Scientist: The binder covers a surface made of a loop, nearby strands and one face of a helix on its target, a DUF6894 family protein from Hyphomicrobiales.

The target sequence is: MSRYFFNMVDGISISDPEGREFAGDLDGLRVEAIKDARQLISDAARSGSDISDRRFEICDEQGRLVLIVNFTEALDPEPQRPAVAAVHRR

The starting design, an 87-residue minibinder, is: MRKSLYFMEFIFEIVKKAKKKFKKDQTIEEKLEIIAKEFEKKGFRLEGMDVGEDNKLEFEYDSKDGDRYDVFVFIHGDSVSVNIEKE

Computed backbone of the complex, before any changes:
Amino acid sequence: MSRYFFNMVDGISISDPEGREFAGDLDGLRVEAIKDARQLISDAARSGSDISDRRFEICDEQGRLVLIVNFTEALDPEPQRPAVAAVHRR
Amino acid sequence: MRKSLYFMEFIFEIVKKAKKKFKKDQTIEEKLEIIAKEFEKKGFRLEGMDVGEDNKLEFEYDSKDGDRYDVFVFIHGDSVSVNIEKE
């Protein structure tokens, strides 16, 4: 069980104050982040805003970036290949 | 979805609105004052401003759910960062 911080970024950077405990692997963490992004996109769209250019930069308790989830990934109904830390992004 | 993500989205929109009011020739202090006004409109209480060393605003916010947050806003050149601490 580790704690992960879903920092929100789009020219503005906002730190996640609580983080979320999660017991699964990074693939599972990505699924959870996509669920959260999809909800935020849906809520913003109802208010007439397009926030799909944002991303989560997910850090562990040591402040290390372990996963990047672009909000556009929440618009794709097919599973995508797991994303790894930004250093290894294709 | 966690309440903190909704709070982060709330803050994100405040900062975005403030940044739209920035002008090319404004000083850092003028930009911090624009940010402070936008936050105060939304019920944040300004607790501190530091110009020159950290270029920082400090706010306190009491949510309707009874949560208290300390919010720190920094200007770094053309970017803005926000640190949130839940009490």
């Amino acid at each position: 069980m580790s704690r992960y911080f879903f920092n929100m970024v789009d020219g503005i950077s906002i730190s996640d104050p609580e983080g979320r405990e999660f017991a699964g692997d990074l693939d599972g963490l990505r699924v959870e982040a996509i669920k959260d992004a999809r909800q935020l996109i849906s809520d913003a769209a109802r208010s007439g805003s397009d926030i799909s250019d944002r991303r989560f930069e997910i850090c562990d308790e040591q402040g290390r970036l372990v996963l990047i989830v672009n909000f556009t990934e929440a618009l794709d109904p097919e599973p995508q290949r797991p994303a790894v830390a930004a250093v290894h992004r294709r | 979805m966690r309440k903190s993500l909704y709070f982060m989205e709330f803050i994100f929109e405040i900062v975005k609105k403030a940044k739209k009011k920035f002008k090319k020739d404004q000083t850092i202090e003028e930009k911090l004052e624009i940010i402070a006004k936008e936050f105060e409109k939304k019920g944040f209480r300004l607790e501190g401003m530091d110009v020159g060393e950290d270029n920082k605003l400090e706010f306190e916010y009491d949510s309707k759910d009874g949560d208290r947050y300390d919010v720190f806003v920094f200007i770094h050149g053309d970017s803005v960062s926000v640190n949130i601490e839940k009490e």

How do they meet?

Colleague: The structures and binding effects here all come from computation, not measurement. The binder's first helix lies across the target's Met8, Ile12 and Ile14. Its fourth strand pairs backbone to backbone with target Ser13 and Ser15, and its N-terminus reaches the target helix at Asp36, Gln39 and Leu40.

Scientist: What does R2E do in that N-terminal loop?

Colleague: It is predicted to impair binding. Binder Arg2 forms a salt bridge with target Asp16, hydrogen-bonds to the Gly19 backbone and rests against Gly19 and Arg20. Glutamate keeps only the Arg20 contact, and probably suffers from bringing negative charge near Asp16. Binder Ser4 gains a hydrogen bond to Asp16, but the starting design remains the current lead.

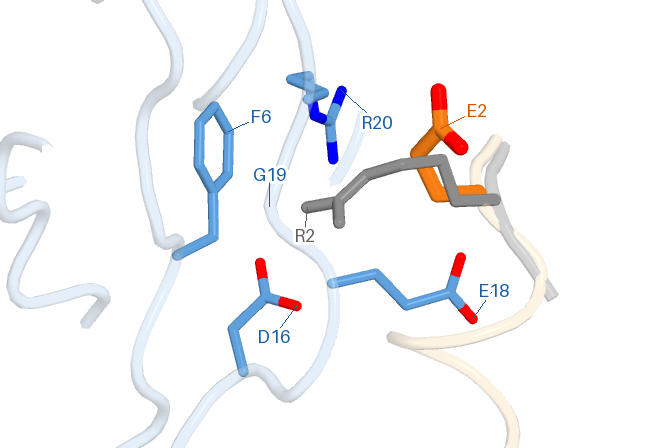
R2E beside target Asp16, Gly19 and Arg20, with the old side chain gray, the new one orange and target residues blue. Each close-up shows one of several predicted models, with close polar atoms joined by dashes; the text goes by what most predictions agree on, which may be fewer bonds.

Scientist: What about K16T/E85W, in the first helix and fourth strand?

Colleague: Predicted binding is essentially unchanged, so neither is kept. Threonine removes binder Lys16's positive charge from beside target Arg54 and only grazes target Ile12. Position 85 makes no lasting contact with either side chain. Relieving the like-charge pairing brings no evident benefit in this variant.

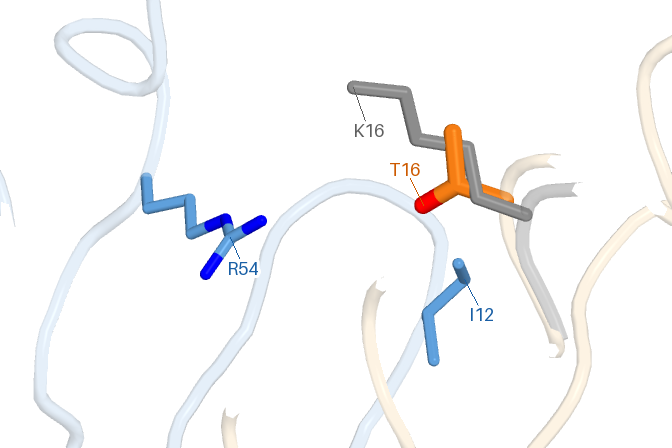
K16T with target Ile12 and Arg54.

Scientist: And E9V, in the first helix?

Colleague: This mutation is predicted to improve binding, and the variant becomes the current lead. Binder Glu9 gives up a salt bridge with target Arg54, while valine nestles against target Met8 and Leu40. Binder Tyr6 also gains packing against target Leu40 and Asp43. Covering nonpolar surface seems worth more here than the ion pair, whose partners can interact with water instead.

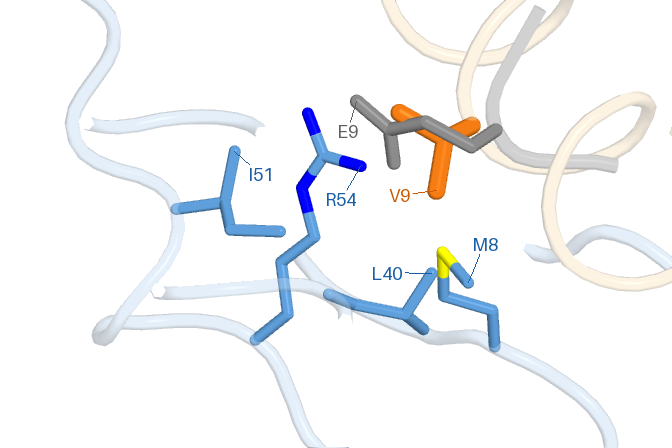
E9V with target Met8, Leu40, Ile51 and Arg54.

Scientist: With Val9 in place, how does K19Y fare?

Colleague: It leaves predicted binding about the same and is not adopted. Binder Lys19 leans on target Ile12, whereas tyrosine finds no stable contact. That suggests the lysine's contact contributes little.

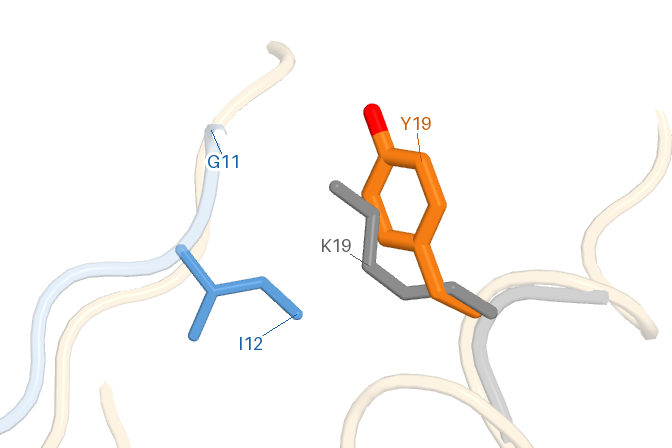
K19Y with target Gly11 and Ile12.

Scientist: What happens with F12R/I84F, in the helix and strand respectively?

Colleague: The pair is predicted to impair binding severely and is dropped. Binder Phe12 sits among target Met8, Val9, Asp10, Ile12, Ile14 and Arg54. Arginine forms salt bridges with target Asp10 and Asp53, but leaves Met8 and Val9 and brings like charge near Arg54. Binder Phe84 still touches target Ile14 and Pro17 but loses Ile84's backbone hydrogen bond to Ser15. Binder Ser4, Leu5 and Met8 also shed contacts, while Lys19 and Asn83 gain hydrogen bonds. Charge in a largely nonpolar site is a plausible cause, though either mutation could contribute.

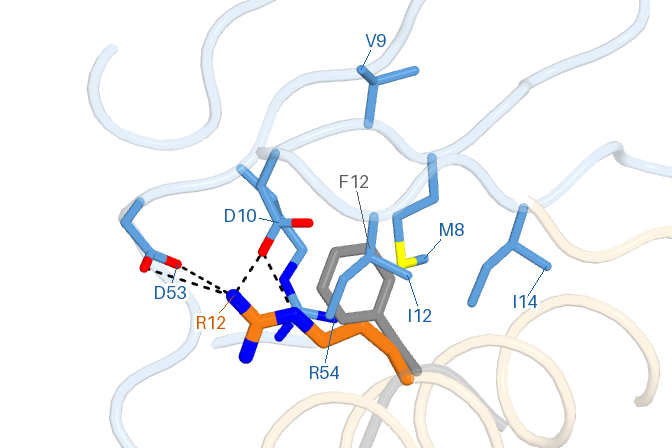
F12R with target Met8, Val9, Asp10, Ile12, Ile14, Asp53 and Arg54.

Scientist: How about N83Q, in the fourth strand?

Colleague: No real change in binding is predicted, so Asn83 stays. Both amides merely brush target Ser15, and the extra length reaches nothing new.

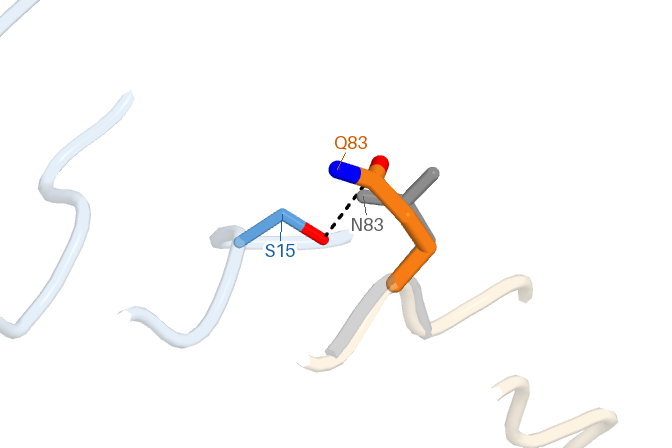
N83Q with target Ser15.

Scientist: What does R2E do now that the binder carries Val9?

Colleague: Again it is predicted to impair binding, and Arg2 stays. The salt bridge to target Asp16 and the Gly19 contacts disappear, leaving only packing against Arg20. Arginine is favored in both backgrounds.

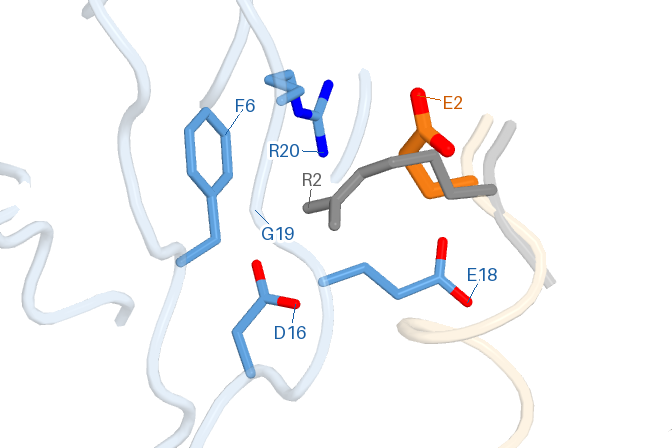
R2E with target Asp16, Glu18, Gly19 and Arg20.

Scientist: And R2L/V82T, in the N-terminal loop and the strand?

Colleague: Together they are predicted to impair binding sharply, so both are discarded. Leucine loses all of Arg2's contacts and only skims target Asp36 and Gln39. Binder Met1 also loses its hold on target Asp36, Gln39 and Leu40. Binder Thr82, like valine, pairs with target Ser13 and Ser15 and touches Ile14, and it makes a backbone hydrogen bond to Ser15. The lost contacts point toward an unanchored N-terminus, but a cost from threonine cannot be excluded.

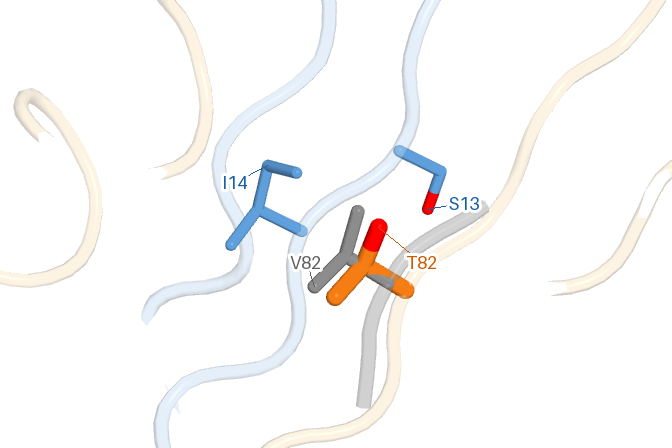
V82T with target Ser13 and Ile14.

Scientist: What comes of E13A, in the first helix?

Colleague: Predicted binding holds about level, and the current lead stands. Binder Glu13 forms a salt bridge with target Arg54, while alanine makes no persistent contact. As at position 9, an ion pair with Arg54 appears dispensable.

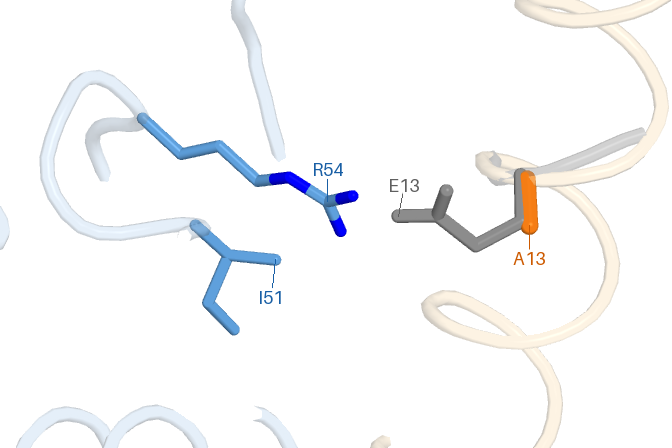
E13A with target Ile51 and Arg54.

Scientist: How does I84R do in the strand?

Colleague: It makes little difference to predicted binding and is not kept. Arginine retains the contact with target Pro17, gives up Ile14 and the Ser15 hydrogen bond, and forms a salt bridge with Glu18. Binder Lys86 loses its own bridge to Glu18, and binder Met8 leaves Pro17. Binder Lys19 and Asn83 gain hydrogen bonds to the target's Gly11 backbone and Ser15, respectively. The gains and losses may simply cancel.

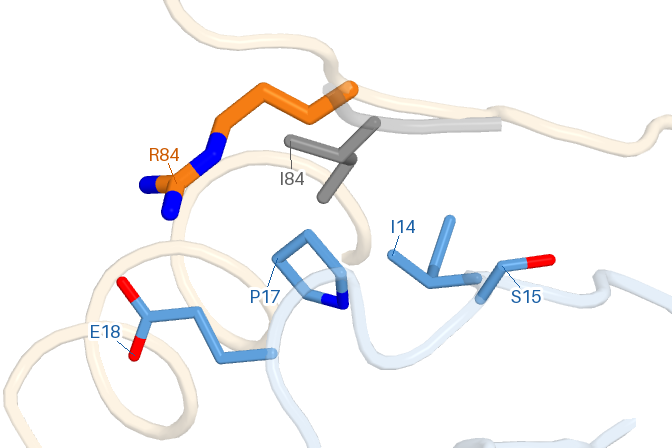
I84R with target Ile14, Ser15, Pro17 and Glu18.

Scientist: What about F12Y/I84F?

Colleague: This variant is predicted to impair binding greatly and is set aside. Binder Tyr12 hydrogen-bonds to the target's Asp10 backbone but loses contact with target Val9. Binder Phe84 again lacks the Ser15 hydrogen bond, and the surrounding contacts shift as with F12R/I84F. That shared pattern may come from Phe84, but it does not show which mutation causes the penalty.

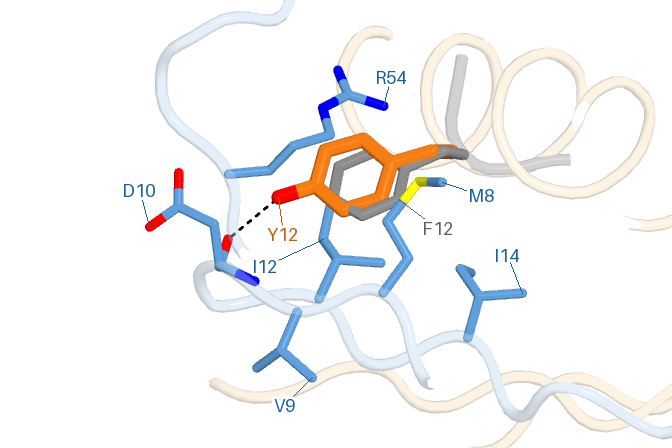
F12Y with target Met8, Val9, Asp10, Ile12, Ile14 and Arg54.

Scientist: And S81E, in the strand?

Colleague: Binding is predicted to stay much as it is, so Ser81 remains. Serine and glutamate both have only glancing contact with target Ser13, which probably leaves room for the added charge.

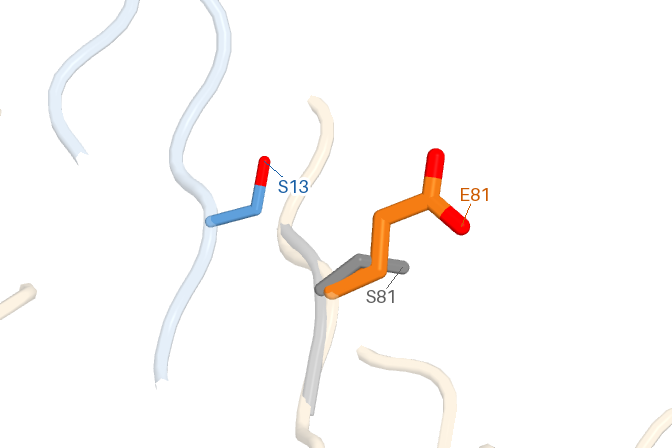
S81E with target Ser13.

Scientist: What does F12Y do alone?

Colleague: Even alone, it is predicted to impair binding severely, so Phe12 stays. Tyrosine keeps most of phenylalanine's neighbors and hydrogen-bonds to target Asp10, but again loses target Val9. The hydroxyl may crowd the site or be costly to strip of water. A large predicted penalty therefore does not require I84F.

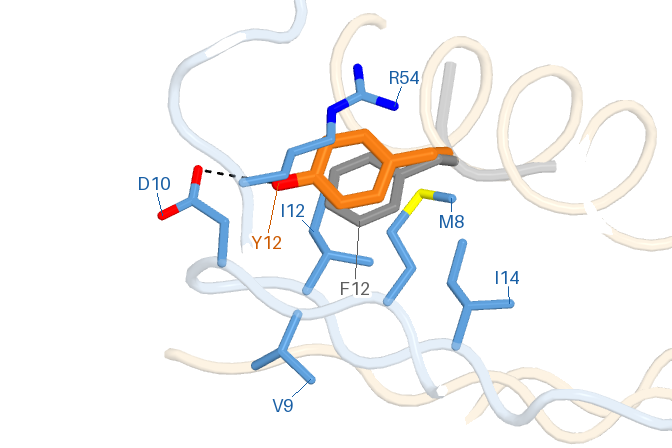
F12Y alone, with target Met8, Val9, Asp10, Ile12, Ile14 and Arg54.

Scientist: How does M8N/F12I fare, with both in the first helix?

Colleague: It is predicted to impair binding by a wide margin, and neither is retained. Binder Met8 spreads across target Asn7, Met8 and Ile14 through Pro17. The shorter, polar asparagine packs only against target Met8 and Ile14, with a hydrogen bond to the Ser15 backbone. Isoleucine at binder position 12 no longer reaches target Val9. New polar contacts from binder Ser4, Lys16 and Asn83 accompany what looks like poorer filling of the site, though the mutations' shares cannot be separated.

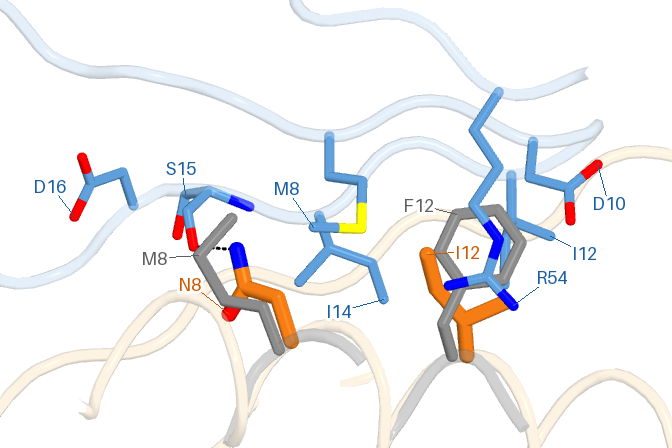
M8N/F12I with target Met8, Asp10, Ile12, Ile14, Ser15, Asp16 and Arg54.

Scientist: And I11M/K16P, in the same helix?

Colleague: The prediction is for roughly unchanged binding, and the current lead stays. Binder Met11 touches target Ile14 as isoleucine does, while Pro16 leaves Arg54 and grazes target Ile12. Binder Phe12 loses target Val9, Glu13 loses its salt bridge, and Lys19 leaves target Ile12. Proline usually disrupts helices, and the contacts do not explain this tolerance. It also cautions against blaming the position 12 penalties on the lost Val9 contact alone.

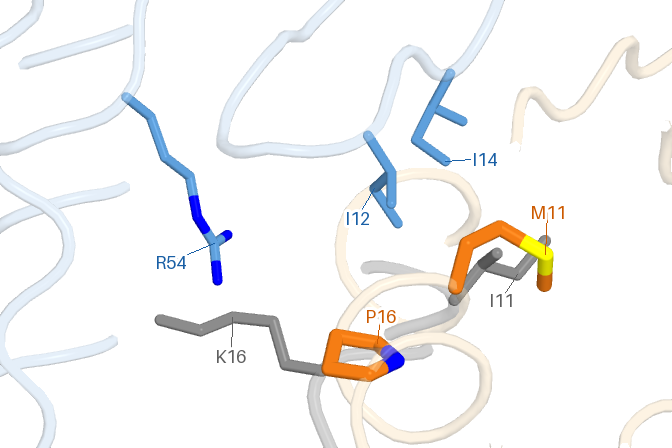
I11M/K16P with target Ile12, Ile14 and Arg54.

Scientist: What is the effect of M8L/V82A, in the helix and strand?

Colleague: These mutations are predicted to impair binding and are not carried forward. Binder Leu8 keeps much of methionine's footprint but misses target Asn7 and Pro17. Binder Ala82 preserves the strand pairing and still touches target Ile14, while binder Ser81 gains packing against Ser13. Shorter reach at position 8, less bulk at 82, or both could be responsible.

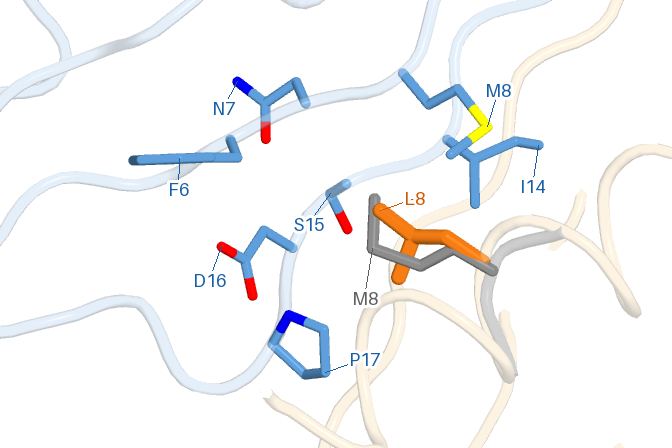
M8L with target Asn7, Met8, Ile14, Ser15, Asp16 and Pro17.

Scientist: What about E85D, in the strand?

Colleague: It is neutral for predicted binding, so Glu85 stays. Glutamate scarcely reaches target Pro17, and the shorter aspartate has no lasting contact, so there seems little to lose.

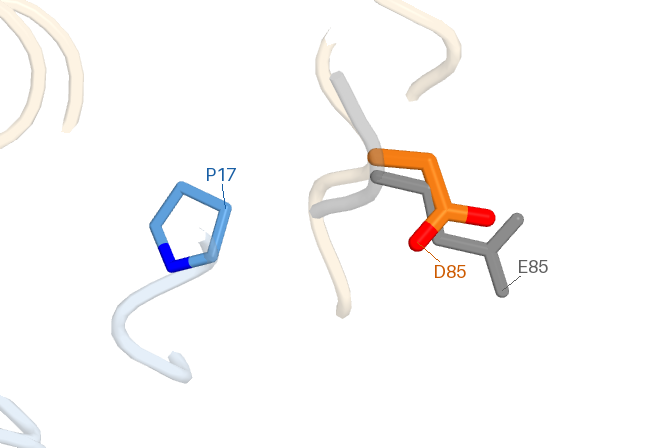
E85D with target Pro17.

Scientist: And M1P/F12M, at the N-terminus and in the helix?

Colleague: The combination is predicted to improve binding and becomes the current lead. Binder Pro1 keeps the contacts with target Asp36, Gln39 and Leu40, and binder Met12 keeps all of phenylalanine's neighbors. Binder Lys16 gains packing and a salt bridge with target Asp10, while binder Met8 loses Pro17. Proline may steady the terminus, and flexible, nonpolar methionine may fit its site more closely, but neither can be credited alone.

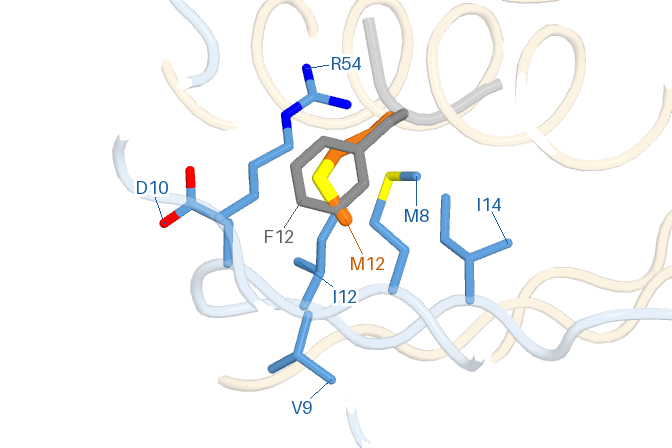
F12M with target Met8, Val9, Asp10, Ile12, Ile14 and Arg54.

Scientist: Which design is best overall?

Colleague: The one carrying M1P/E9V/F12M. It is predicted to bind far better than the starting design, with a confidently modelled interface.

Its sequence is: PRKSLYFMVFIMEIVKKAKKKFKKDQTIEEKLEIIAKEFEKKGFRLEGMDVGEDNKLEFEYDSKDGDRYDVFVFIHGDSVSVNIEKE

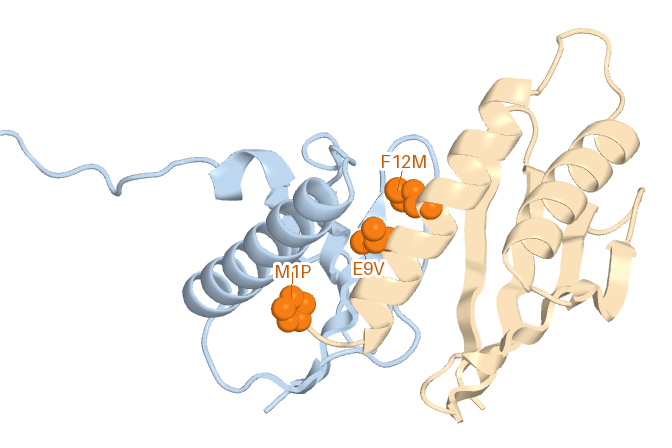
The final complex, with the target pale blue, the binder pale orange and side chains that differ from the start as orange spheres.

Scientist: So what does this target want from a binder?

Colleague: The predictions favor a nonpolar helix face over the target's Met8, Ile12, Ile14 and Leu40. On the binder, that means valine at 9, methionine or phenylalanine at 12 and, on evidence from paired mutations only, methionine at 8. They favor Arg2 facing target Asp16, and the best design keeps Pro1 against the target helix and the strand around Val82 paired with target Ser13 and Ser15.

They disfavor glutamate at binder position 2 and tyrosine at 12. Leu2, Asn8, Leu8, Arg12, Ile12, Thr82, Ala82 and Phe84 in the binder are suspect only as members of unfavorable pairs. Binder positions 13, 16, 19, 81, 83 and 85 tolerate the substitutions tried, as do 11 with methionine and 84 with arginine. In these models, salt bridges to target Arg54 are expendable, and close nonpolar packing beside it is the better choice.